A tryptophan exposed on a β-strand marks the site on ribosomal silencing factor RsfS, from Gammaproteobacteria, against which a 90-residue helical minibinder is modelled. All structures and changes in binding described here come from computation, and none has been checked by experiment.

Target sequence: MLPDQLQHFVADKADDMKAADIVTLDVRNKSSITDFMVLCTGNSKRHVSSIAEHVADEALAANVRSLGMEGQNEGEWVVLDLGDVMLHVMQDDQRQLYELEKLWN

Starting binder sequence: MSTMLERVQNIIAFLRRALRRARSRSISSRIAAFMIEILRAFFQQFKNDLEEKIHENKEEVDPEEIEEISKLFEEIQELLDEIEDIIRER

Computed backbone of the complex, before any changes:
Amino acid sequence: MLPDQLQHFVADKADDMKAADIVTLDVRNKSSITDFMVLCTGNSKRHVSSIAEHVADEALAANVRSLGMEGQNEGEWVVLDLGDVMLHVMQDDQRQLYELEKLWN
Amino acid sequence: MSTMLERVQNIIAFLRRALRRARSRSISSRIAAFMIEILRAFFQQFKNDLEEKIHENKEEVDPEEIEEISKLFEEIQELLDEIEDIIRER
């Protein structure tokens, strides 16, 4: 799956789980590690973790294996590494605290 | 200013957990490296914004609060450097 297709796929699957404020950032000219960040918000620690787990499960079903997931036990800020896309799922207070979408305007 | 201290303290708590996971090799090197990129950028922007607010509002800035924030910024840099060193050696 091409990076641009993957970022749309990730956003779509996060939306299936009712994630809020879904934003995709193109970081190809700003990061040496990944091509896109997808940011979204869950309404609880469990919801945050469930969004990330759902996206990982759907990606695997589409033959995209995750390279790692961090933070799923705490549910405060969960990162899912799909290679060309990294999904970041946070609760609203963490989302506003870090304001990640403003870093690489 | 208290909201700003809370933000900095939350960042430190997050970094201490990340350091513990990096030391135990329980964190993905790729995720850790990317989060360090993000947090260095965020921290630099946050610091710049704080310095601008202090410059514009010097009259009511508590010197003790500024000193506390400066110490916390130093701790953040040390934590980021330490985590980066660990993941680069893996």
């Amino acid at each position: 799956m091409l990076p641009d297709q993957l970022q749309h796929f990730v956003a779509d699957k996060a939306d299936d789980m009712k994630a809020a404020d879904i934003v995709t950032l193109d970081v190809r000219n700003k990061s040496s590690i990944t091509d896109f960040m997808v940011l979204c918000t869950g309404n609880s620690k469990r919801h945050v973790s469930s969004i990330a787990e759902h996206v990982a499960d759907e990606a695997l079903a589409a033959n995209v294996r995750s390279l790692g997931m961090e933070g799923q036990n705490e549910g405060e800020w969960v990162v899912l590494d799909l290679g060309d896309v990294m999904l970041h799922v946070m609760q609203d207070d963490q989302r506003q605290l870090y304001e990640l979408e403003k870093l690489w305007n | 200013m208290s909201t700003m201290l809370e933000r900095v303290q939350n960042i430190i708590a997050f970094l201490r957990r990340a350091l513990r996971r990096a030391r135990s090799r329980s964190i993905s090197s790729r995720i850790a490296a990317f989060m360090i990129e993000i947090l260095r950028a965020f921290f630099q922007q946050f610091k710049n914004d704080l310095e601008e607010k202090i410059h514009e509002n010097k009259e009511e800035v508590d010197p003790e609060e500024i000193e506390e924030i400066s110490k916390l910024f130093e701790e953040i840099q040390e934590l980021l450097d330490e985590i980066e060193d660990i993941i680069r050696e893996r």

The tryptophan, target W77, initially meets binder F14, M35 and L39. Binder helix 2 lies across the target's strands and adjoining loops, helix 1 reaches target L97 and Y98, and the connecting loop runs past target E70. Each mutant is made from the best design so far, the incumbent, and compared with it. All substitutions are in the binder.

R7E+R30K+L39A, applied to the starting design, yields a binder predicted to be looser and is not kept. In the incumbent, binder R7 hydrogen-bonds to the backbone of target L97, and binder L39 rests against target W77 and Y98. Binder R30 forms a salt bridge with target D81 and hydrogen bonds to the backbone of target I33 and G83, a network that lysine would probably struggle to reproduce. The mutant cannot be placed reliably on the target, however, and the loss cannot be assigned to one substitution.

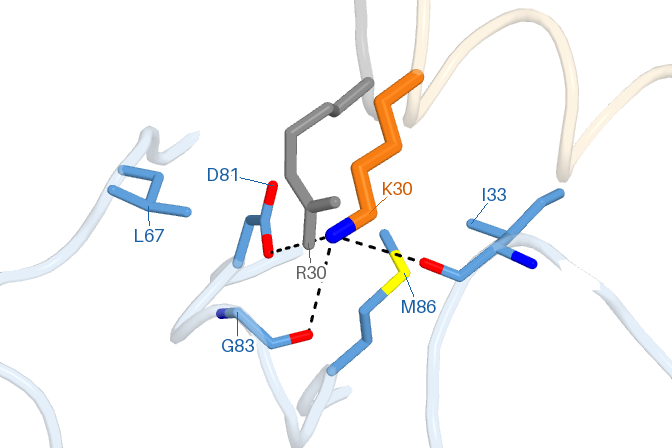
R30K beside target I33, L67, D81 and G83, with the old side chain gray, the new one orange and target residues blue. Here and below, any dashes link polar atoms that lie close in one sampled model; some don't hold up in repeat predictions, and the text doesn't count them.

The predicted outcome of F34H+Q45K for engagement of the target is an improvement, and this mutant becomes the incumbent. On helix 2, the histidine covers less surface than phenylalanine but stays against target I33, M37, M86 and H88, adding a hydrogen bond to the last. Binder K45 reaches target K102, where glutamine had no steady partner, and binder E37 gains hydrogen bonding to target S32. A polar ring may suit this partly polar patch, although either substitution could be responsible.

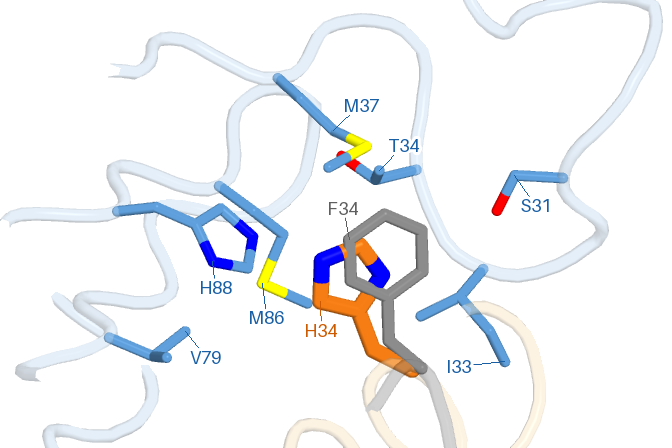
F34H among target I33, M37, M86 and H88.

Judged against the incumbent, the M35L mutant's modelled hold is neither firmer nor looser. Leucine meets target W77 from helix 2 as methionine does, suggesting that either hydrophobic side chain can serve. Methionine stays.

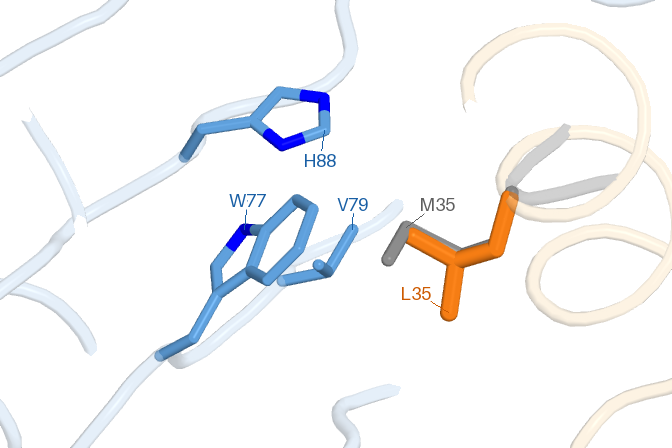
M35L with target W77, V79 and H88.

R7Q+K45A yields a binder computed to be equivalent to the incumbent and is not adopted. Binder Q7, on helix 1, still lies against target L97 but lacks arginine's hydrogen bond to its backbone. Binder A45 gives up target K102 and only grazes target L103. The two effects could both be small or could cancel.

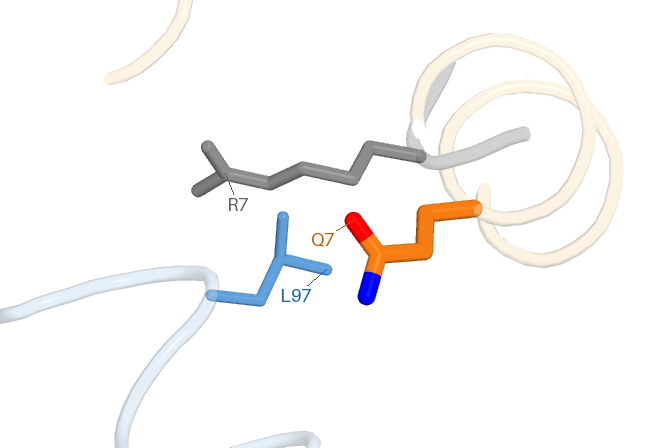
R7Q beside target L97, with the old binder superimposed on the new pose.

For F42I+E64A, the expected outcome is no change in engagement, and the incumbent stands. At binder position 42 on helix 2, isoleucine keeps the contact with target Y98 and adds target L100 and L103. Meanwhile, binder I38 and L39 lose target L103 and Y98, respectively, so packing may simply be redistributed. Binder position 64, on helix 3, has no steady contact in either form.

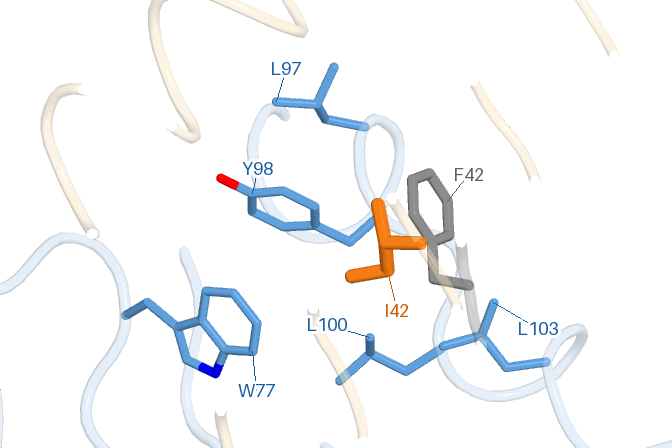
F42I among target Y98, L100 and L103.

Relative to the incumbent, the M35S mutant's predicted hold is looser, and methionine is retained. Serine fails to reach target W77, while binder H34 loses target I33 and binder L39 loses target Y98. Since leucine is tolerated here, the position appears to need hydrophobic bulk against the indole ring, which may also help seat neighbouring residues.

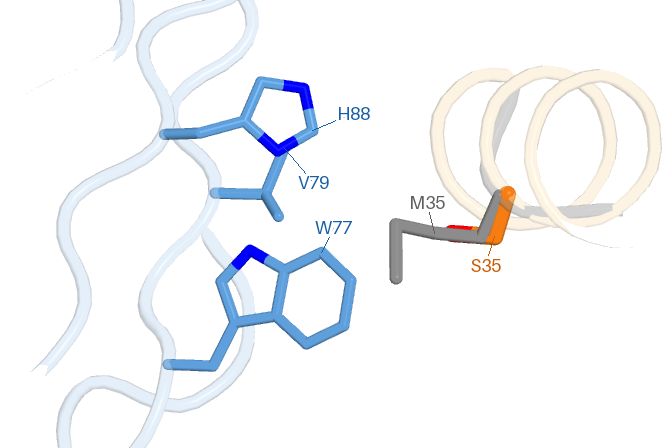
M35S with target W77, V79 and H88.

D85E yields a binder predicted to match the incumbent and is not carried forward. Neither acidic side chain makes steady contact with the target from this position on helix 3.

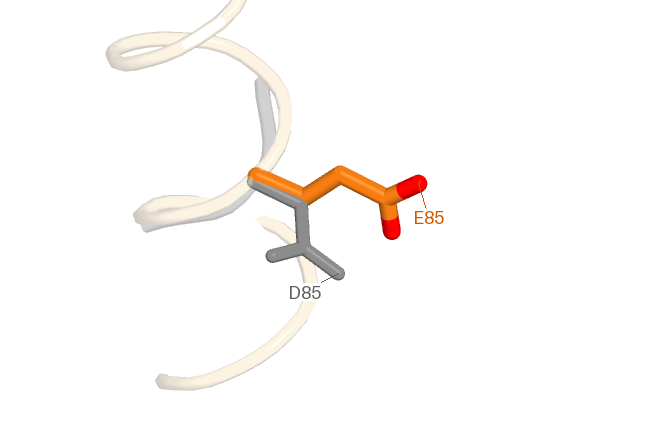
D85E, with no target residue close enough to be drawn.

The computed outcome of R7Q alone is improved engagement, making it the incumbent. Glutamine keeps the packing against target L97 and loses the backbone hydrogen bond, so the contacts do not explain the gain. Because R7Q+K45A is neutral on the same background, K45A probably offsets the benefit, which implies that binder K45 contributes.

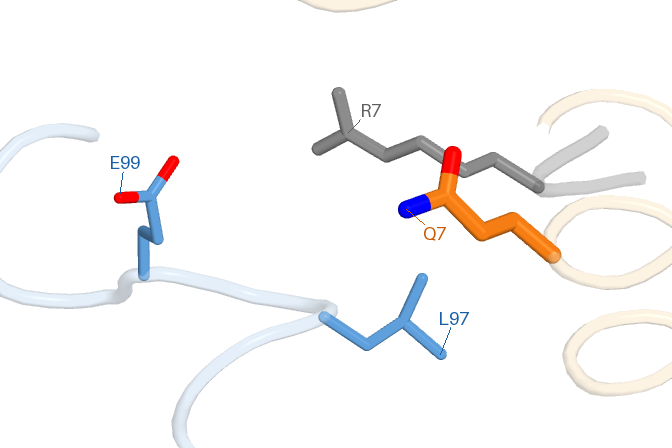
R7Q beside target L97 and E99.

Against this incumbent, the R17A+S28Q mutant's modelled hold is looser, and both substitutions are dropped. Alanine removes the glancing contact of binder R17, on helix 1, with target E74 and E76. In the loop, binder Q28 preserves the main-chain hydrogen bond to target E70 and adds packing against target G68. Losing a positive charge near two glutamates is a plausible cost, but the substitutions are not separated.

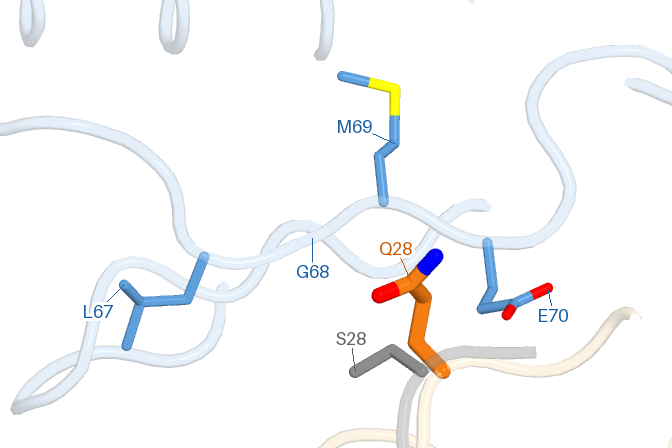
S28Q alongside target L67, G68, M69 and E70.

F14I yields a binder expected to be looser and is discarded. Binder F14 leans on target W77 from helix 1, whereas isoleucine contacts target Y98 instead. As with M35S, the loss accompanies withdrawal from the tryptophan, which a shorter, β-branched side chain may be unable to reach.

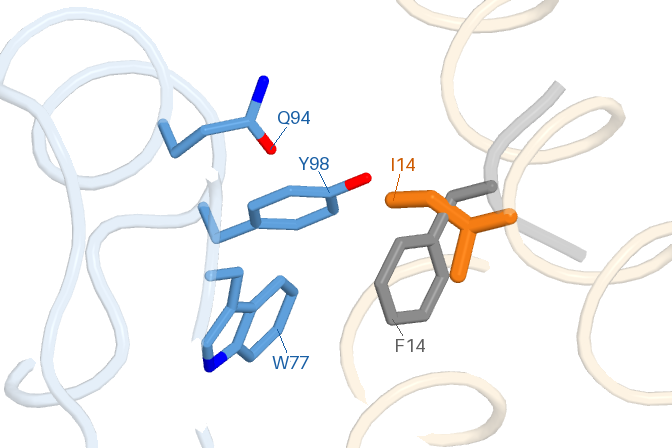
F14I with target W77, Q94 and Y98.

The predicted outcome of A33M+I38M for engagement is a large loss, and neither is kept. Both lie on helix 2. Binder M33 touches target I33, as alanine does. Binder M38 retains target M37 and exchanges target L103 for W77, H88, L100 and W104, while binder E37 loses its packing against target S31. The longer side chains may crowd a closely fitted surface, though their shares of the loss are unknown. Touching more residues need not mean fitting better.

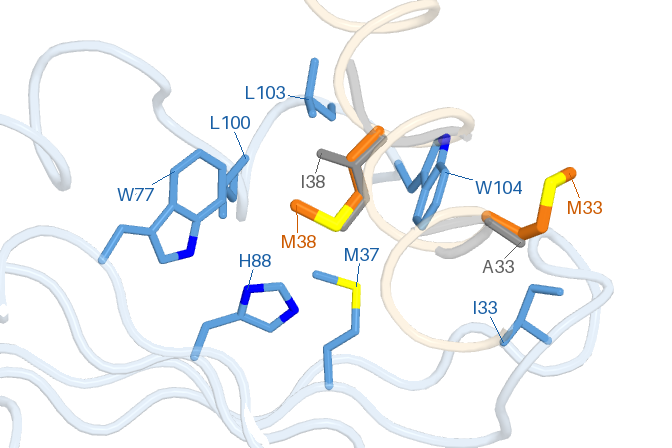
A33M and I38M among target I33, M37, W77, H88, L103 and W104.

Compared with the incumbent, the S28H mutant's computed hold is firmer, and it takes over. Histidine keeps serine's packing and main-chain hydrogen bond with target E70 and extends to target G68, although binder I27 loses touch with target E70. Wider coverage of this strand may help. Glutamine makes the same contacts in the unfavourable R17A+S28Q pair, so either R17A outweighs them there or histidine offers something more.

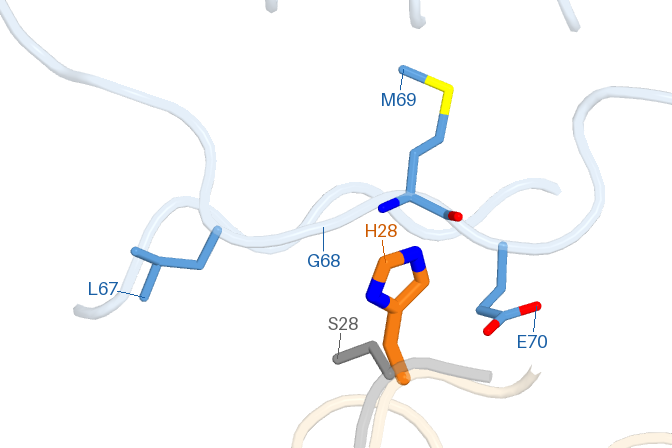
S28H alongside target L67, G68, M69 and E70.

Applied to this binder, Q9R gives equivalent predicted binding and is left out. Although on helix 1, the position has no lasting target contact as either glutamine or arginine.

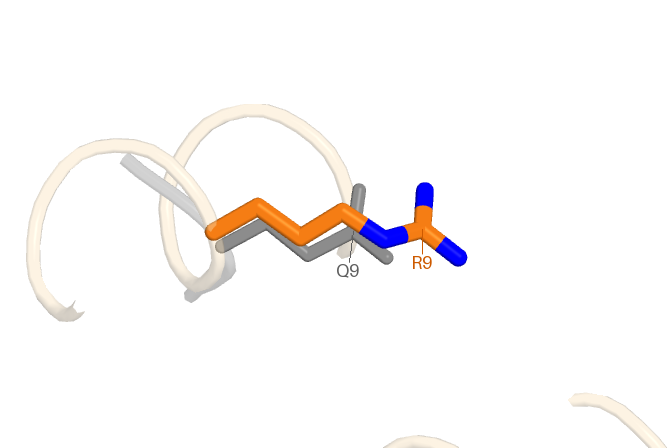
Q9R, with no target residue near enough to be shown.

For H28N+L39F+A41L, the modelled outcome is an improvement in engagement, and all three pass into the incumbent. Binder N28 keeps its contacts with target E70 and trades packing against target G68 for a hydrogen bond to the backbone of target L67. On helix 2, binder F39 spans target W77 and Y98, where the incumbent's leucine touches only the tyrosine. Binder L41 meets target L103 and W104, as alanine does, but with a larger nonpolar side chain, while binder I38 loses target L103. An amide suits exposed backbone and a phenyl ring suits aromatic neighbours, but no substitution can be credited individually.

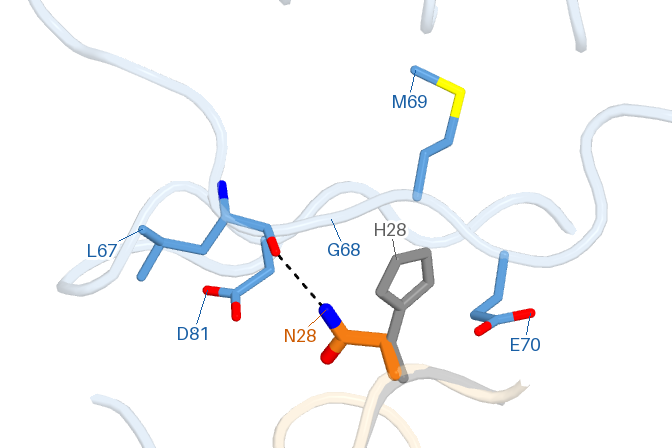
H28N with target L67, G68, E70 and D81.

Judged against that incumbent, the I11S mutant's predicted hold is firmer, and serine is carried forward. On helix 1, isoleucine's nonpolar contact with target Y98 gives way to hydrogen bonds from both the serine side chain and its backbone. Binder Q7 gains a hydrogen bond to the backbone of target L97, and binder N10 bonds to target Q94 and lies against target L97. The smaller residue may let helix 1 settle closer, apparently outweighing a lost hydrogen bond from binder E37 to target S32 and lost packing between binder F42 and target L103.

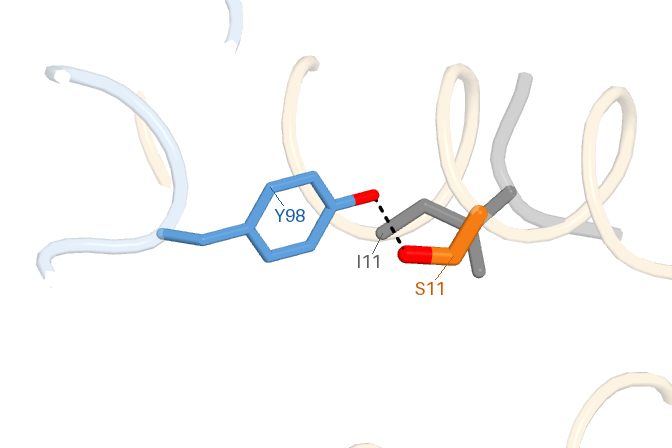
I11S beside target Y98.

N48R yields a binder computed to be on a par with the incumbent, so asparagine stays. Neither side chain engages the target steadily from this far along helix 2.

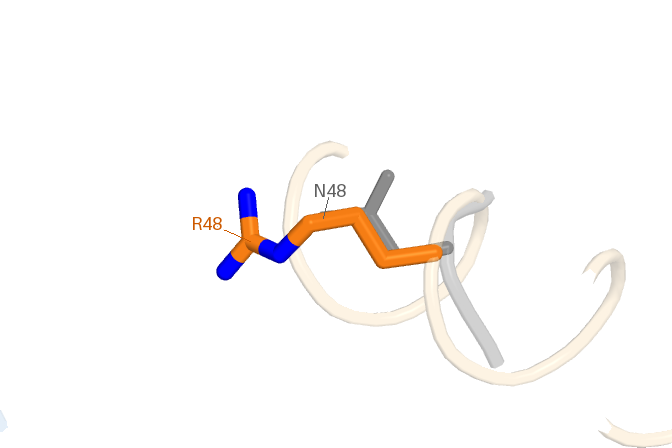
N48R, with no target residue within drawing range.

The expected outcome of F42I alone is a loss of engagement, and phenylalanine remains. Isoleucine keeps target Y98 and adds target L103, but binder I38 loses that same leucine and binder R17 loses a salt bridge with target E74. New contacts from binder E6 to target L97 and from binder M35 to target V79 do not appear to compensate. The contrast with the neutral F42I+E64A suggests that tolerance depends on the surrounding interface, although an effect of E64A is not excluded.

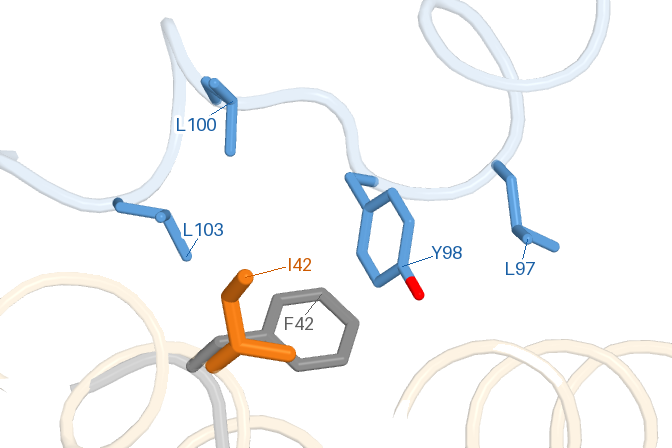
F42I among target L97, Y98, L100 and L103.

The best design overall carries R7Q+I11S+S28N+F34H+L39F+A41L+Q45K. It is predicted to bind far better than the starting design, and its interface is modelled with confidence.

Final binder sequence: MSTMLEQVQNSIAFLRRALRRARSRSINSRIAAHMIEIFRLFFQKFKNDLEEKIHENKEEVDPEEIEEISKLFEEIQELLDEIEDIIRER

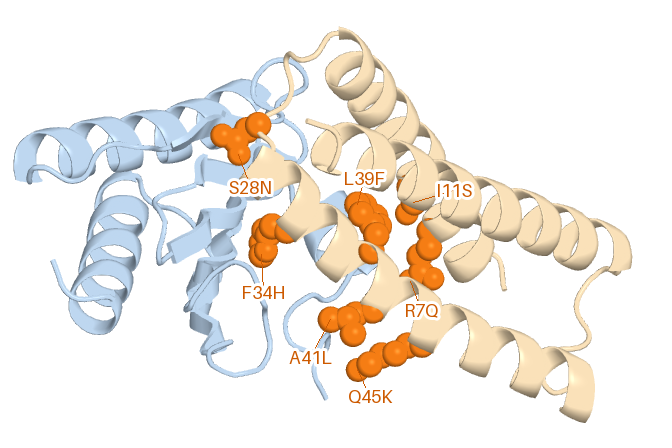
The whole final complex, with the target pale blue, the binder pale orange and side chains that differ from the start as orange spheres.

Against RsfS, the predictions favor hydrophobic cover for target W77 and Y98, supplied by aromatic rings at binder positions 14, 39 and 42 and by methionine or leucine at 35. Binder I31 and I38 extend that cover over the strands, and binder L41 meets target L103 and W104. Small or neutral polar side chains are favored at binder positions 7 and 11, where glutamine and serine hydrogen-bond to the target's helix. Binder N28 and H34 add hydrogen bonds to the strands, although each arrives with other substitutions. The best design also keeps binder R17, R21 and R30 opposite target E74, E70 and D81, respectively, binder E37 against target S31 and S32, and binder K45 at the backbone of target K102.

The predictions disfavor shortening the side chains that meet target W77 and, in the final setting, replacing the ring at binder position 42 with isoleucine. Evidence from combined substitutions also argues against methionines at both 33 and 38, and for caution in replacing binder R17 or R30. The substitutions tried away from the interface, at binder positions 9, 48 and 85, bring no predicted benefit.